# Mutating a nanobody against a Chloroflexota acylphosphatase

The target was an acylphosphatase from Chloroflexota: MPPKPGETVRVHVWVRGRVQGVGFRAHVEYYARRIGVSGWVRNVGRDMVEAVAQGTRDETQRFIEMVKQGPRASRVDESRIEWEEADGDLVDFSVRKSL

The starting nanobody, numbered sequentially along its chain: DVQLVESGGGSVQAGGSLRLSCAASGKSLRLFAMGWFRQAPGKEREGVAAGFAIFGRTYYADSVKGRFTVSLDNAENTVYLQMNSLKPEDTALYYCAAVFYDRSRSLRLEDYTYWGQGTQVTVSS

The two are predicted to dock like this:
Amino acid sequence: MPPKPGETVRVHVWVRGRVQGVGFRAHVEYYARRIGVSGWVRNVGRDMVEAVAQGTRDETQRFIEMVKQGPRASRVDESRIEWEEADGDLVDFSVRKSL
Amino acid sequence: DVQLVESGGGSVQAGGSLRLSCAASGKSLRLFAMGWFRQAPGKEREGVAAGFAIFGRTYYADSVKGRFTVSLDNAENTVYLQMNSLKPEDTALYYCAAVFYDRSRSLRLEDYTYWGQGTQVTVSS
Repeated sequence: MPPKPGETVRVHVWVRGRVQGVGFRAHVEYYARRIGVSGWVRNVGRDMVEAVAQGTRDETQRFIEMVKQGPRASRVDESRIEWEEADGDLVDFSVRKSL
Repeated sequence: DVQLVESGGGSVQAGGSLRLSCAASGKSLRLFAMGWFRQAPGKEREGVAAGFAIFGRTYYADSVKGRFTVSLDNAENTVYLQMNSLKPEDTALYYCAAVFYDRSRSLRLEDYTYWGQGTQVTVSS
């Protein structure tokens, strides 16, 4: 059953490629706030960025497209998207410590 | 901390099959490469198979390609090794291992951080 209009959904995104040292996390944070999603973004290892967003279906879809495109200096070689149960504790968008 | 527990070892006749399981506990290993190593009596431990679940990548030693299949279940935090067409030379103590994904894209023993205690596989001629 599809989510009801206005229902909060959660998406988890991993991208790999030239995605670190190119302003990727700042780019994601900036546009996430303009879209209006809550969640976070972080570097993982040396070639991956991991992000989570919660919002409406339309907002999270826009978030996914923004992350897959990345900033001008980046190159996204692979991506993986998973939909998850929404978490009521996400109330802003932040950059988290790298793993 | 992270603990790895192997199961599924045993004795089979040549040509038979076994399926090994390795359950991880302590924390999620989604960002880890997980794999299998083995040590036969009087030989050095060697890499058998490994995988990284997020992007679906797998690696195999030449000696087991086409006979063994590694698979990962992120929901169960478990890696499996399906061993078909077993040979007496596959007899060994099999170890499960894990490492953070960016350290290893290979079967190099020294890259792996966490290790199980091993499960014995014995293949009779």

Every structure here is a computed model, and every binding outcome is a prediction drawn from those models rather than a measurement.

## Round 1: F100Y

Binder F100, in CDR3, rested against target G45 and L99. In simulations, F100Y bound less favorably than the starting design, which remained the running best. The variant could not be placed reliably, though the added hydroxyl may have been awkward in a largely nonpolar contact.

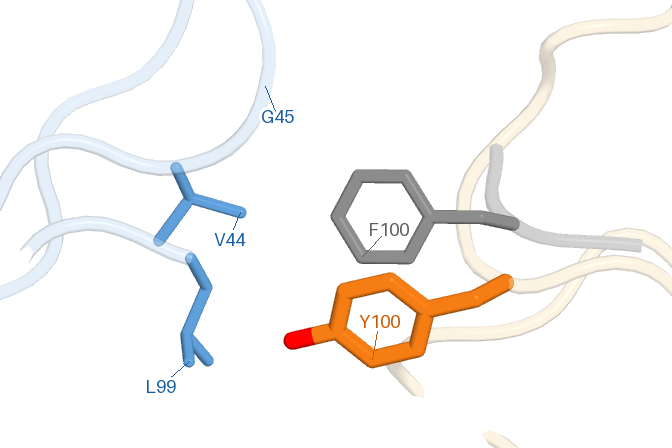
F100Y laid onto the earlier pose near target V44, G45 and L99, with the old side chain gray, the new one orange and target residues blue. These views use one predicted model apiece and draw its polar contacts as dashes; only those that persist from model to model count as bonds in the text.

## Round 2: L31S and I54T

Binder L31 (CDR1) touched target V44, while I54 (CDR2) lay against target W14 and R80 and made a backbone hydrogen bond to R80. The pair seemed to leave predicted affinity far lower. No dependable pose emerged. Both mutations removed hydrophobic surface, but their effects could not be separated.

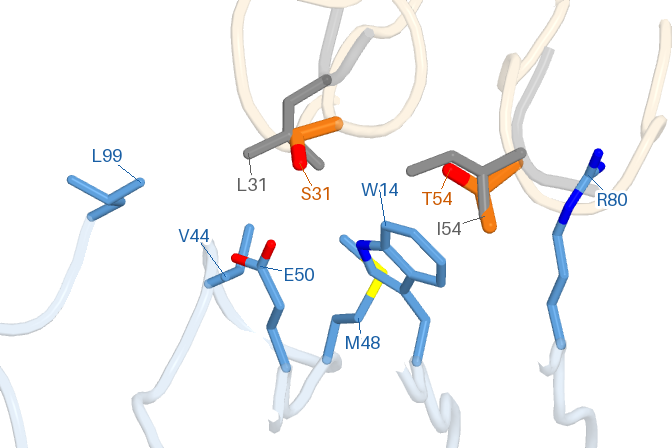
L31S and I54T with target W14, V44, M48, E50, R80 and L99.

## Round 3: F55Y and R105W

Binder F55 (CDR2) nestled among target W14, R16, M48, E78 and S79; R105 (CDR3) only grazed target R16 and D47. The modeled interface was much less stable after these mutations, and its geometry was uncertain. F55's extensive contacts made it the likelier culprit, although the bulky tryptophan could also have interfered.

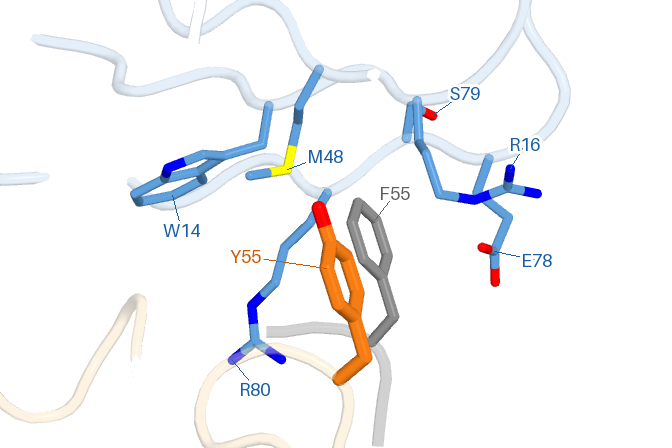
F55Y laid onto the earlier pose among target W14, R16, M48, E78, S79 and R80.

## Round 4: F55E

The same binder ring, lying between target W14, M48 and their neighbors, was changed on its own. In terms of predicted binding, F55E was a large step backward, with no trustworthy pose. Glutamate presumably could not replace the broad nonpolar face, and it would have brought negative charge near target E78.

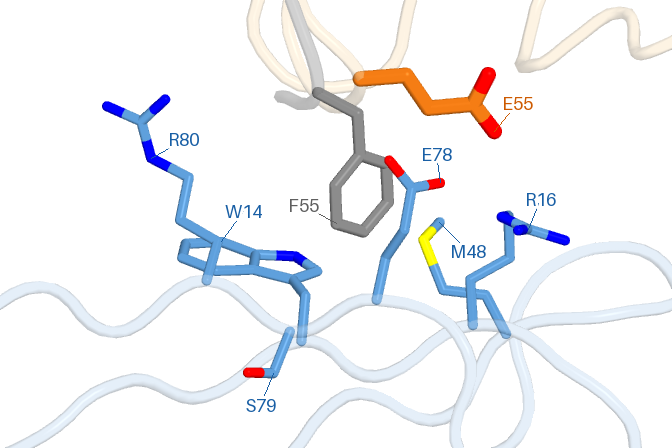
F55E laid onto the earlier pose among target W14, R16, M48, E78, S79 and R80.

## Round 5: R30V

Binder R30, in CDR1, lay against target W14 and formed a salt bridge with target E82. The predicted call for R30V was sharply reduced binding. The model settled on no clear arrangement, but valine has neither the reach nor the charge for that salt bridge, which likely mattered.

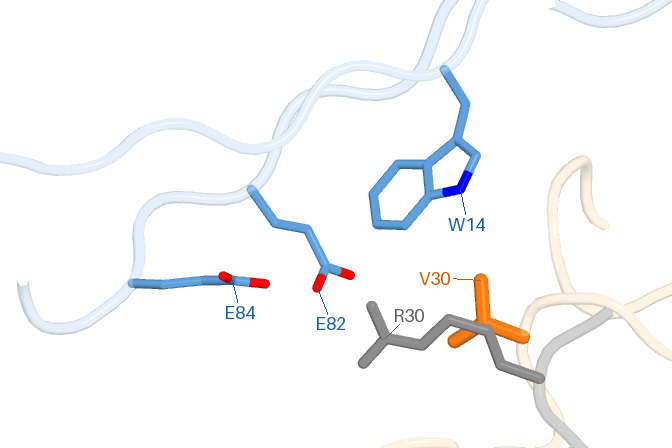
R30V with target W14, E82 and E84.

## Round 6: R30G

This mutation removed the binder side chain that spanned target W14 and E82. When R30G was modeled, the complex was greatly destabilized, and its pose was again unresolved. Together with valine, glycine suggested that this position needed a long, positively charged side chain.

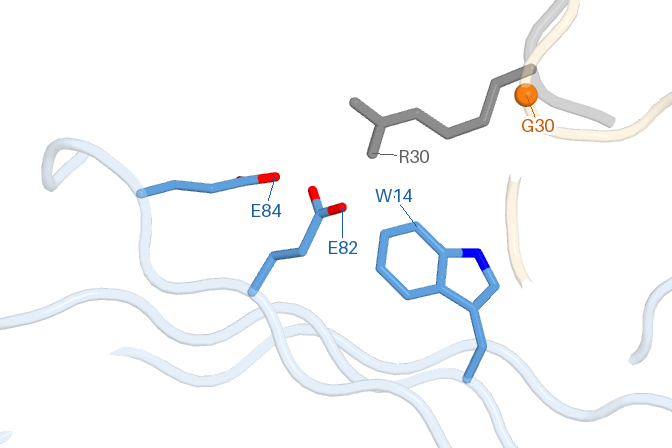
R30G with target W14, E82 and E84.

## Round 7: L31Y, F55L, F100L and Y101R

Binder L31 touched target V44, F55 the patch around target W14, and F100 target G45 and L99. Binder Y101 contacted target V44, G45 and M48, hydrogen bonding to the V44 backbone and to D47. The simulated variant bound far less favorably than the running best and had no reliable pose. Losing several aromatic contacts together was a plausible cause.

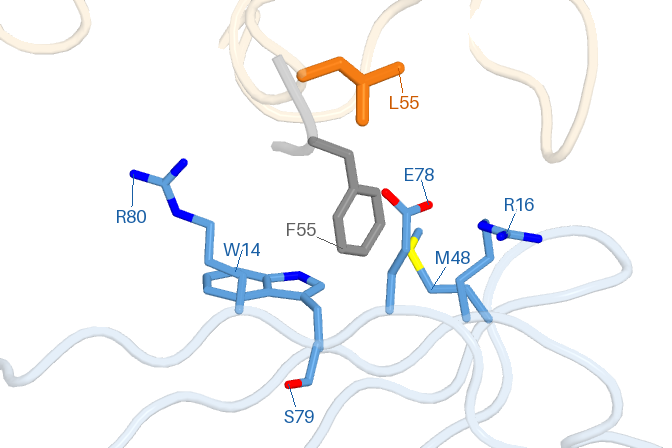
F55L laid onto the earlier pose among target W14, R16, M48, E78, S79 and R80.

## Round 8: R57Y

Binder R57, in CDR2, formed a salt bridge with target E78 but also sat close to the positive charge of target R16. R57Y appeared to leave predicted affinity higher, and it became the running best.

Y57 lay against both target residues and hydrogen bonded to each. A neutral side chain that can donate and accept hydrogen bonds probably suited this mixed-charge pair by avoiding repulsion from R16. Elsewhere, binder F55 reached target V15, while F100 shifted from target G45 to V44 and Y101 left V44 to rest against D47.

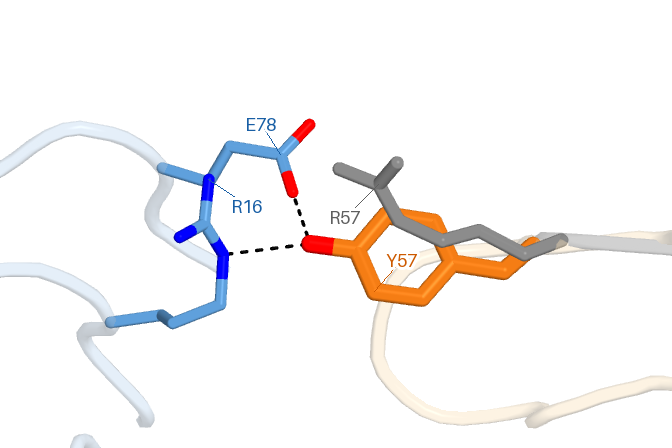
R57Y with target R16 and E78.

## Round 9: L31Y, Y57S, F100E and R105V

Binder L31 touched target V44, Y57 bridged target R16 and E78, F100 met target V44 and L99, and R105 had no lasting contact. The modeled interface came out less stable, so the R57Y design stayed.

Y31 hydrogen bonded to target E50 and touched target L99, but S57 only brushed R16, and neither E100 nor V105 held onto the target. The losses at binder 57 and 100 may have outweighed the new contacts.

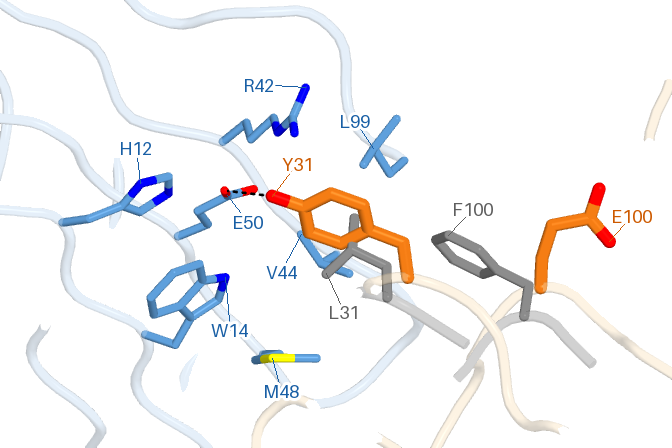
L31Y and F100E with target H12, W14, R42, V44, M48, E50 and L99.

## Round 10: R30K, L31N, F100I and R103S

Binder R30 engaged target W14 and E82, L31 touched target V44, and F100 touched target V44 and L99. R103, in CDR3, made no persistent contact. For predicted binding, the set was an improvement, and all four mutations joined R57Y in the running best.

K30 kept R30's contacts and added a salt bridge to target E84. N31 hydrogen bonded to target W14 and E50 while touching V44 and L99. I100 retained only L99, and S103 hydrogen bonded to target D47. The new polar pairings plausibly outweighed the hydrogen bonds lost by binder I54 and Y101, though no single mutation could be credited.

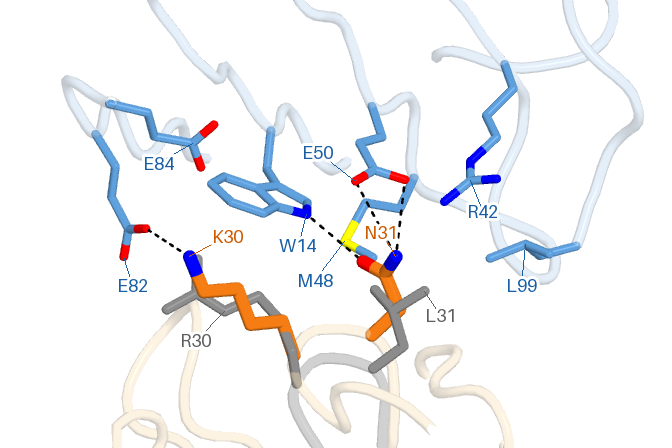
L31N and R30K with target W14, R42, M48, E50, E82, E84 and L99.

## Round 11: N31L, Y57R, I100F and S103P

Binder N31 hydrogen bonded to target W14 and E50, Y57 to target R16 and E78, and S103 to target D47; I100 touched target L99. The prediction was much weaker binding, leaving the running best unchanged.

L31 kept only target V44, R57 regained its salt bridge but again crowded R16's charge, and P103 scarcely reached D47. F100 recovered V44, apparently too little to offset the missing side-chain hydrogen bonds.

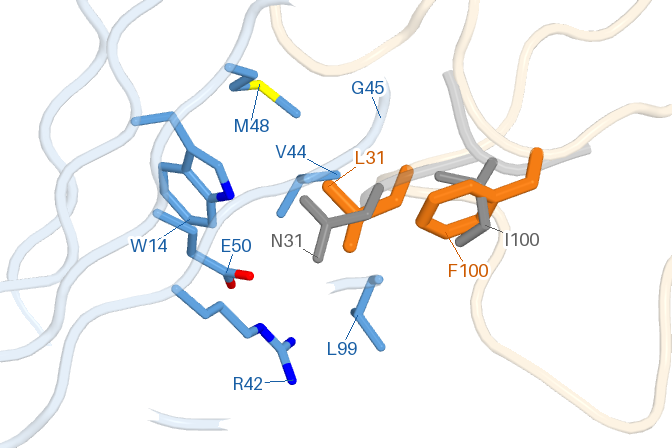
N31L and I100F with target W14, R42, V44, G45, M48, E50 and L99.

## Round 12: Y57R and D102G

Binder Y57 bridged target R16 and E78, while D102, in CDR3, lay against target R46 in a salt bridge. Modeling these mutations strongly destabilized the complex.

R57 paired with E78 but put like charge beside R16. G102 had no stable contact, and binder S103 lost its hydrogen bond to target D47. The aspartate may therefore have helped position its neighbor, although Y57R was already known to be unfavorable in the models.

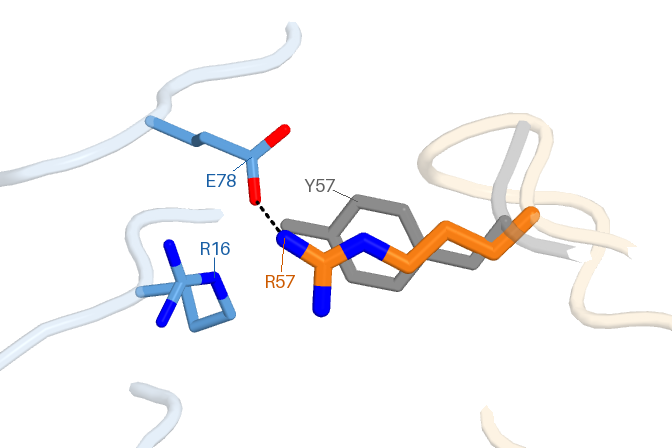
Y57R with target R16 and E78.

## Round 13: F32Y and A33I

Neither F32 nor A33, in the binder's CDR1, touched the target consistently. In simulations, the double variant bound more favorably than the running best and replaced it.

Y32 and I33 also stayed off the target, but binder Y101 gained contacts with target R16 and M48. The larger side chains might have repositioned CDR3 from within the nanobody; direct contacts did not explain the gain.

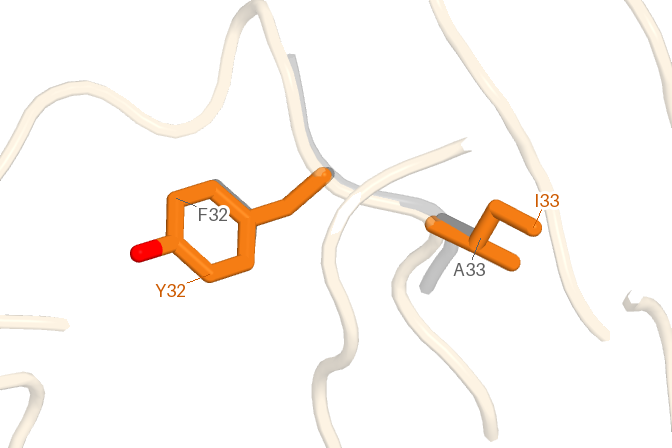
F32Y and A33I, with no target residue close enough to draw.

## Round 14: Y101H, D102T, S103M and S104G

Binder Y101 rested on target R16 and M48. D102 touched target G45 and paired with R46, despite sitting near the like-charged D47. S103 hydrogen bonded to D47 through backbone and side chain, and S104 skimmed R46. The mutations seemed to leave modeled affinity far lower.

H101 kept M48 and hydrogen bonded to D47, but lost R16. T102 hardly met D47, M103 merely leaned on it, and G104 had no lasting contact. Dismantling the polar pairings with this target loop was the likely cost.

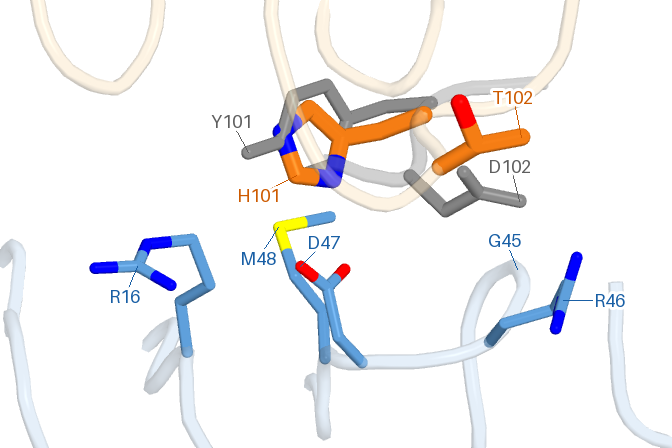
Y101H and D102T with target R16, G45, R46, D47 and M48.

## Round 15: N31R and I54V

Binder N31 hydrogen bonded to target W14 and E50, and I54 lay against target W14 and R80. The computed interface was much less stable afterward.

V54 kept the same partners. R31 gained a salt bridge to E50 but lost the W14 hydrogen bond and pressed against target R42. As at binder 57, a neighboring target arginine may have undercut the salt bridge, though the smaller valine could have contributed.

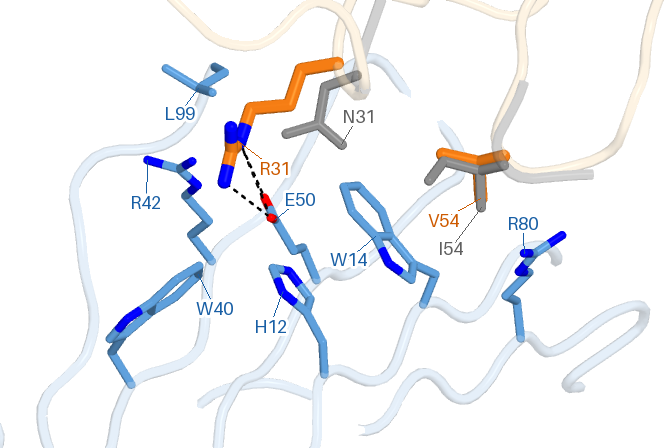
N31R and I54V with target H12, W14, W40, R42, E50, R80 and L99.

## Round 16: F55G and D102E

Binder F55 contacted target W14, R16, M48, E78, S79 and R80, while D102 paired with target R46. Predicted binding took a large step backward, and no convincing pose was found. D102E preserved the charge, so losing the ring was the more likely cause, in keeping with F55E.

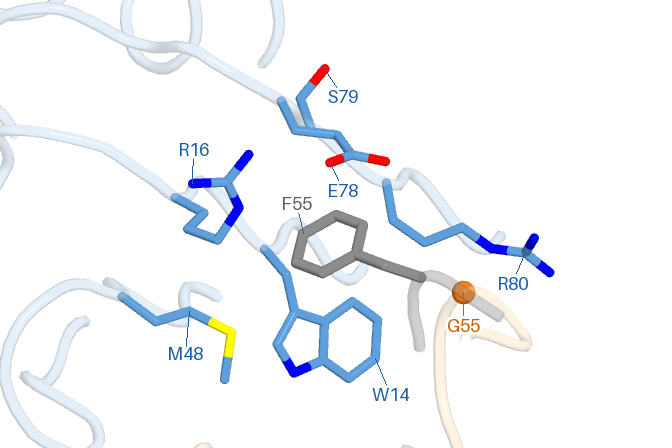
F55G laid onto the earlier pose among target W14, R16, M48, E78, S79 and R80.

## Round 17: S28T, K30R, N31Y and Y57R

Binder S28, in CDR1, had no steady partner. K30 paired with target E82 and E84, N31 hydrogen bonded to target W14 and E50, and Y57 to target R16 and E78. The predicted call was greatly reduced binding.

T28 stayed off the target, R30 lost E84, and Y31 kept E50 but not the W14 hydrogen bond. R57 again sat beside R16. These losses and the repulsion probably added up.

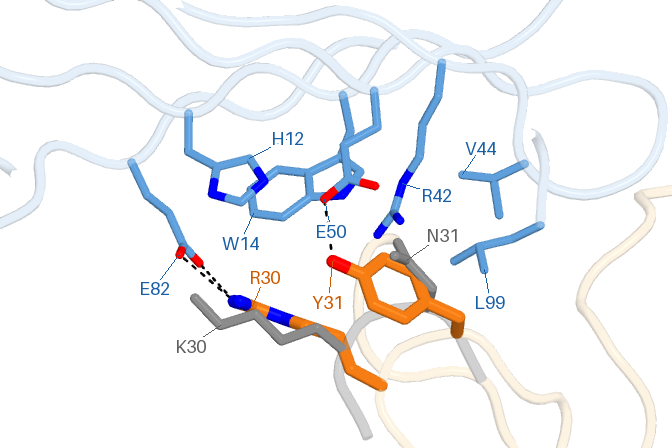
N31Y and K30R with target H12, W14, R42, V44, E50, E82 and L99.

## Round 18: K30R, I100F, S103R and L107A

Binder K30 engaged target W14, E82 and E84, I100 touched target L99, and S103 hydrogen bonded to target D47. L107, in CDR3, made no regular contact. The modeled complex was heavily destabilized, so the running best stood.

R30 kept lysine's partners, F100 added target V44, and A107 remained off the target. R103 touched D47 without serine's hydrogen bonds, while binder N31 lost L99 and Y101 lost target R16. Disturbed CDR3 geometry was a plausible explanation.

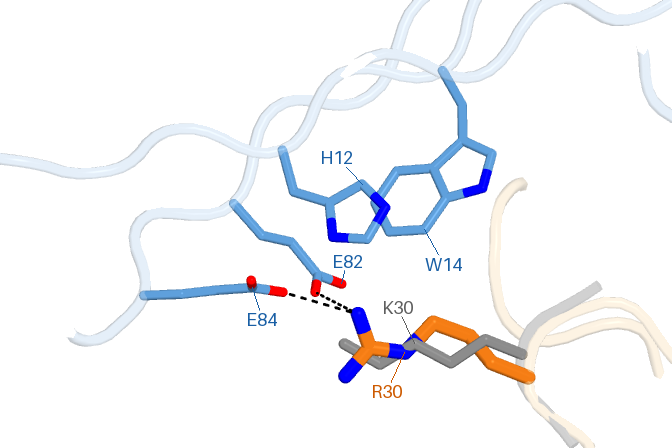
K30R with target H12, W14, E82 and E84.

## The best design and what the target wants

The round 13 design was best overall, carrying R30K, L31N, F32Y, A33I, R57Y, F100I and R103S. Its interface was modeled confidently, and it was predicted to bind far better than the start.

Final sequence: DVQLVESGGGSVQAGGSLRLSCAASGKSLKNYIMGWFRQAPGKEREGVAAGFAIFGYTYYADSVKGRFTVSLDNAENTVYLQMNSLKPEDTALYYCAAVIYDSSRSLRLEDYTYWGQGTQVTVSS

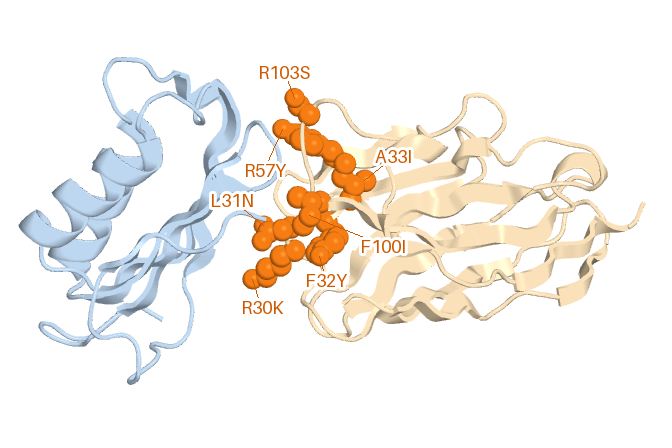
The final complex, with the target pale blue, the binder pale orange and side chains that differ from the start as orange spheres.

Against the target's strands, the predictions favored phenylalanine at binder 55, covering the patch around target W14 and M48, with hydrophobic F52 and I54 alongside. Binder 30 needed a long, positive side chain for target E82 and E84. Neutral hydrogen bonders suited the mixed-charge sites: binder Y57 for target R16 and E78, and binder N31 for target W14 and E50, near R42.

In CDR3, the predictions favored a nonpolar residue at binder 100 for target L99, tyrosine at 101 for target R16 and M48, aspartate at 102 for target R46, and serine at 103 for target D47. Binder Y32 and I33 seemed to help indirectly. Many of these preferences came from grouped mutations and remained tentative.

The models argued against replacing binder F55, stripping the length and charge from position 30, adding a hydroxyl to the ring at 100, or breaking the pairings at 102 and 103. They also disfavored binder arginine at 57 and probably at 31, where reaching a target glutamate meant approaching a target arginine.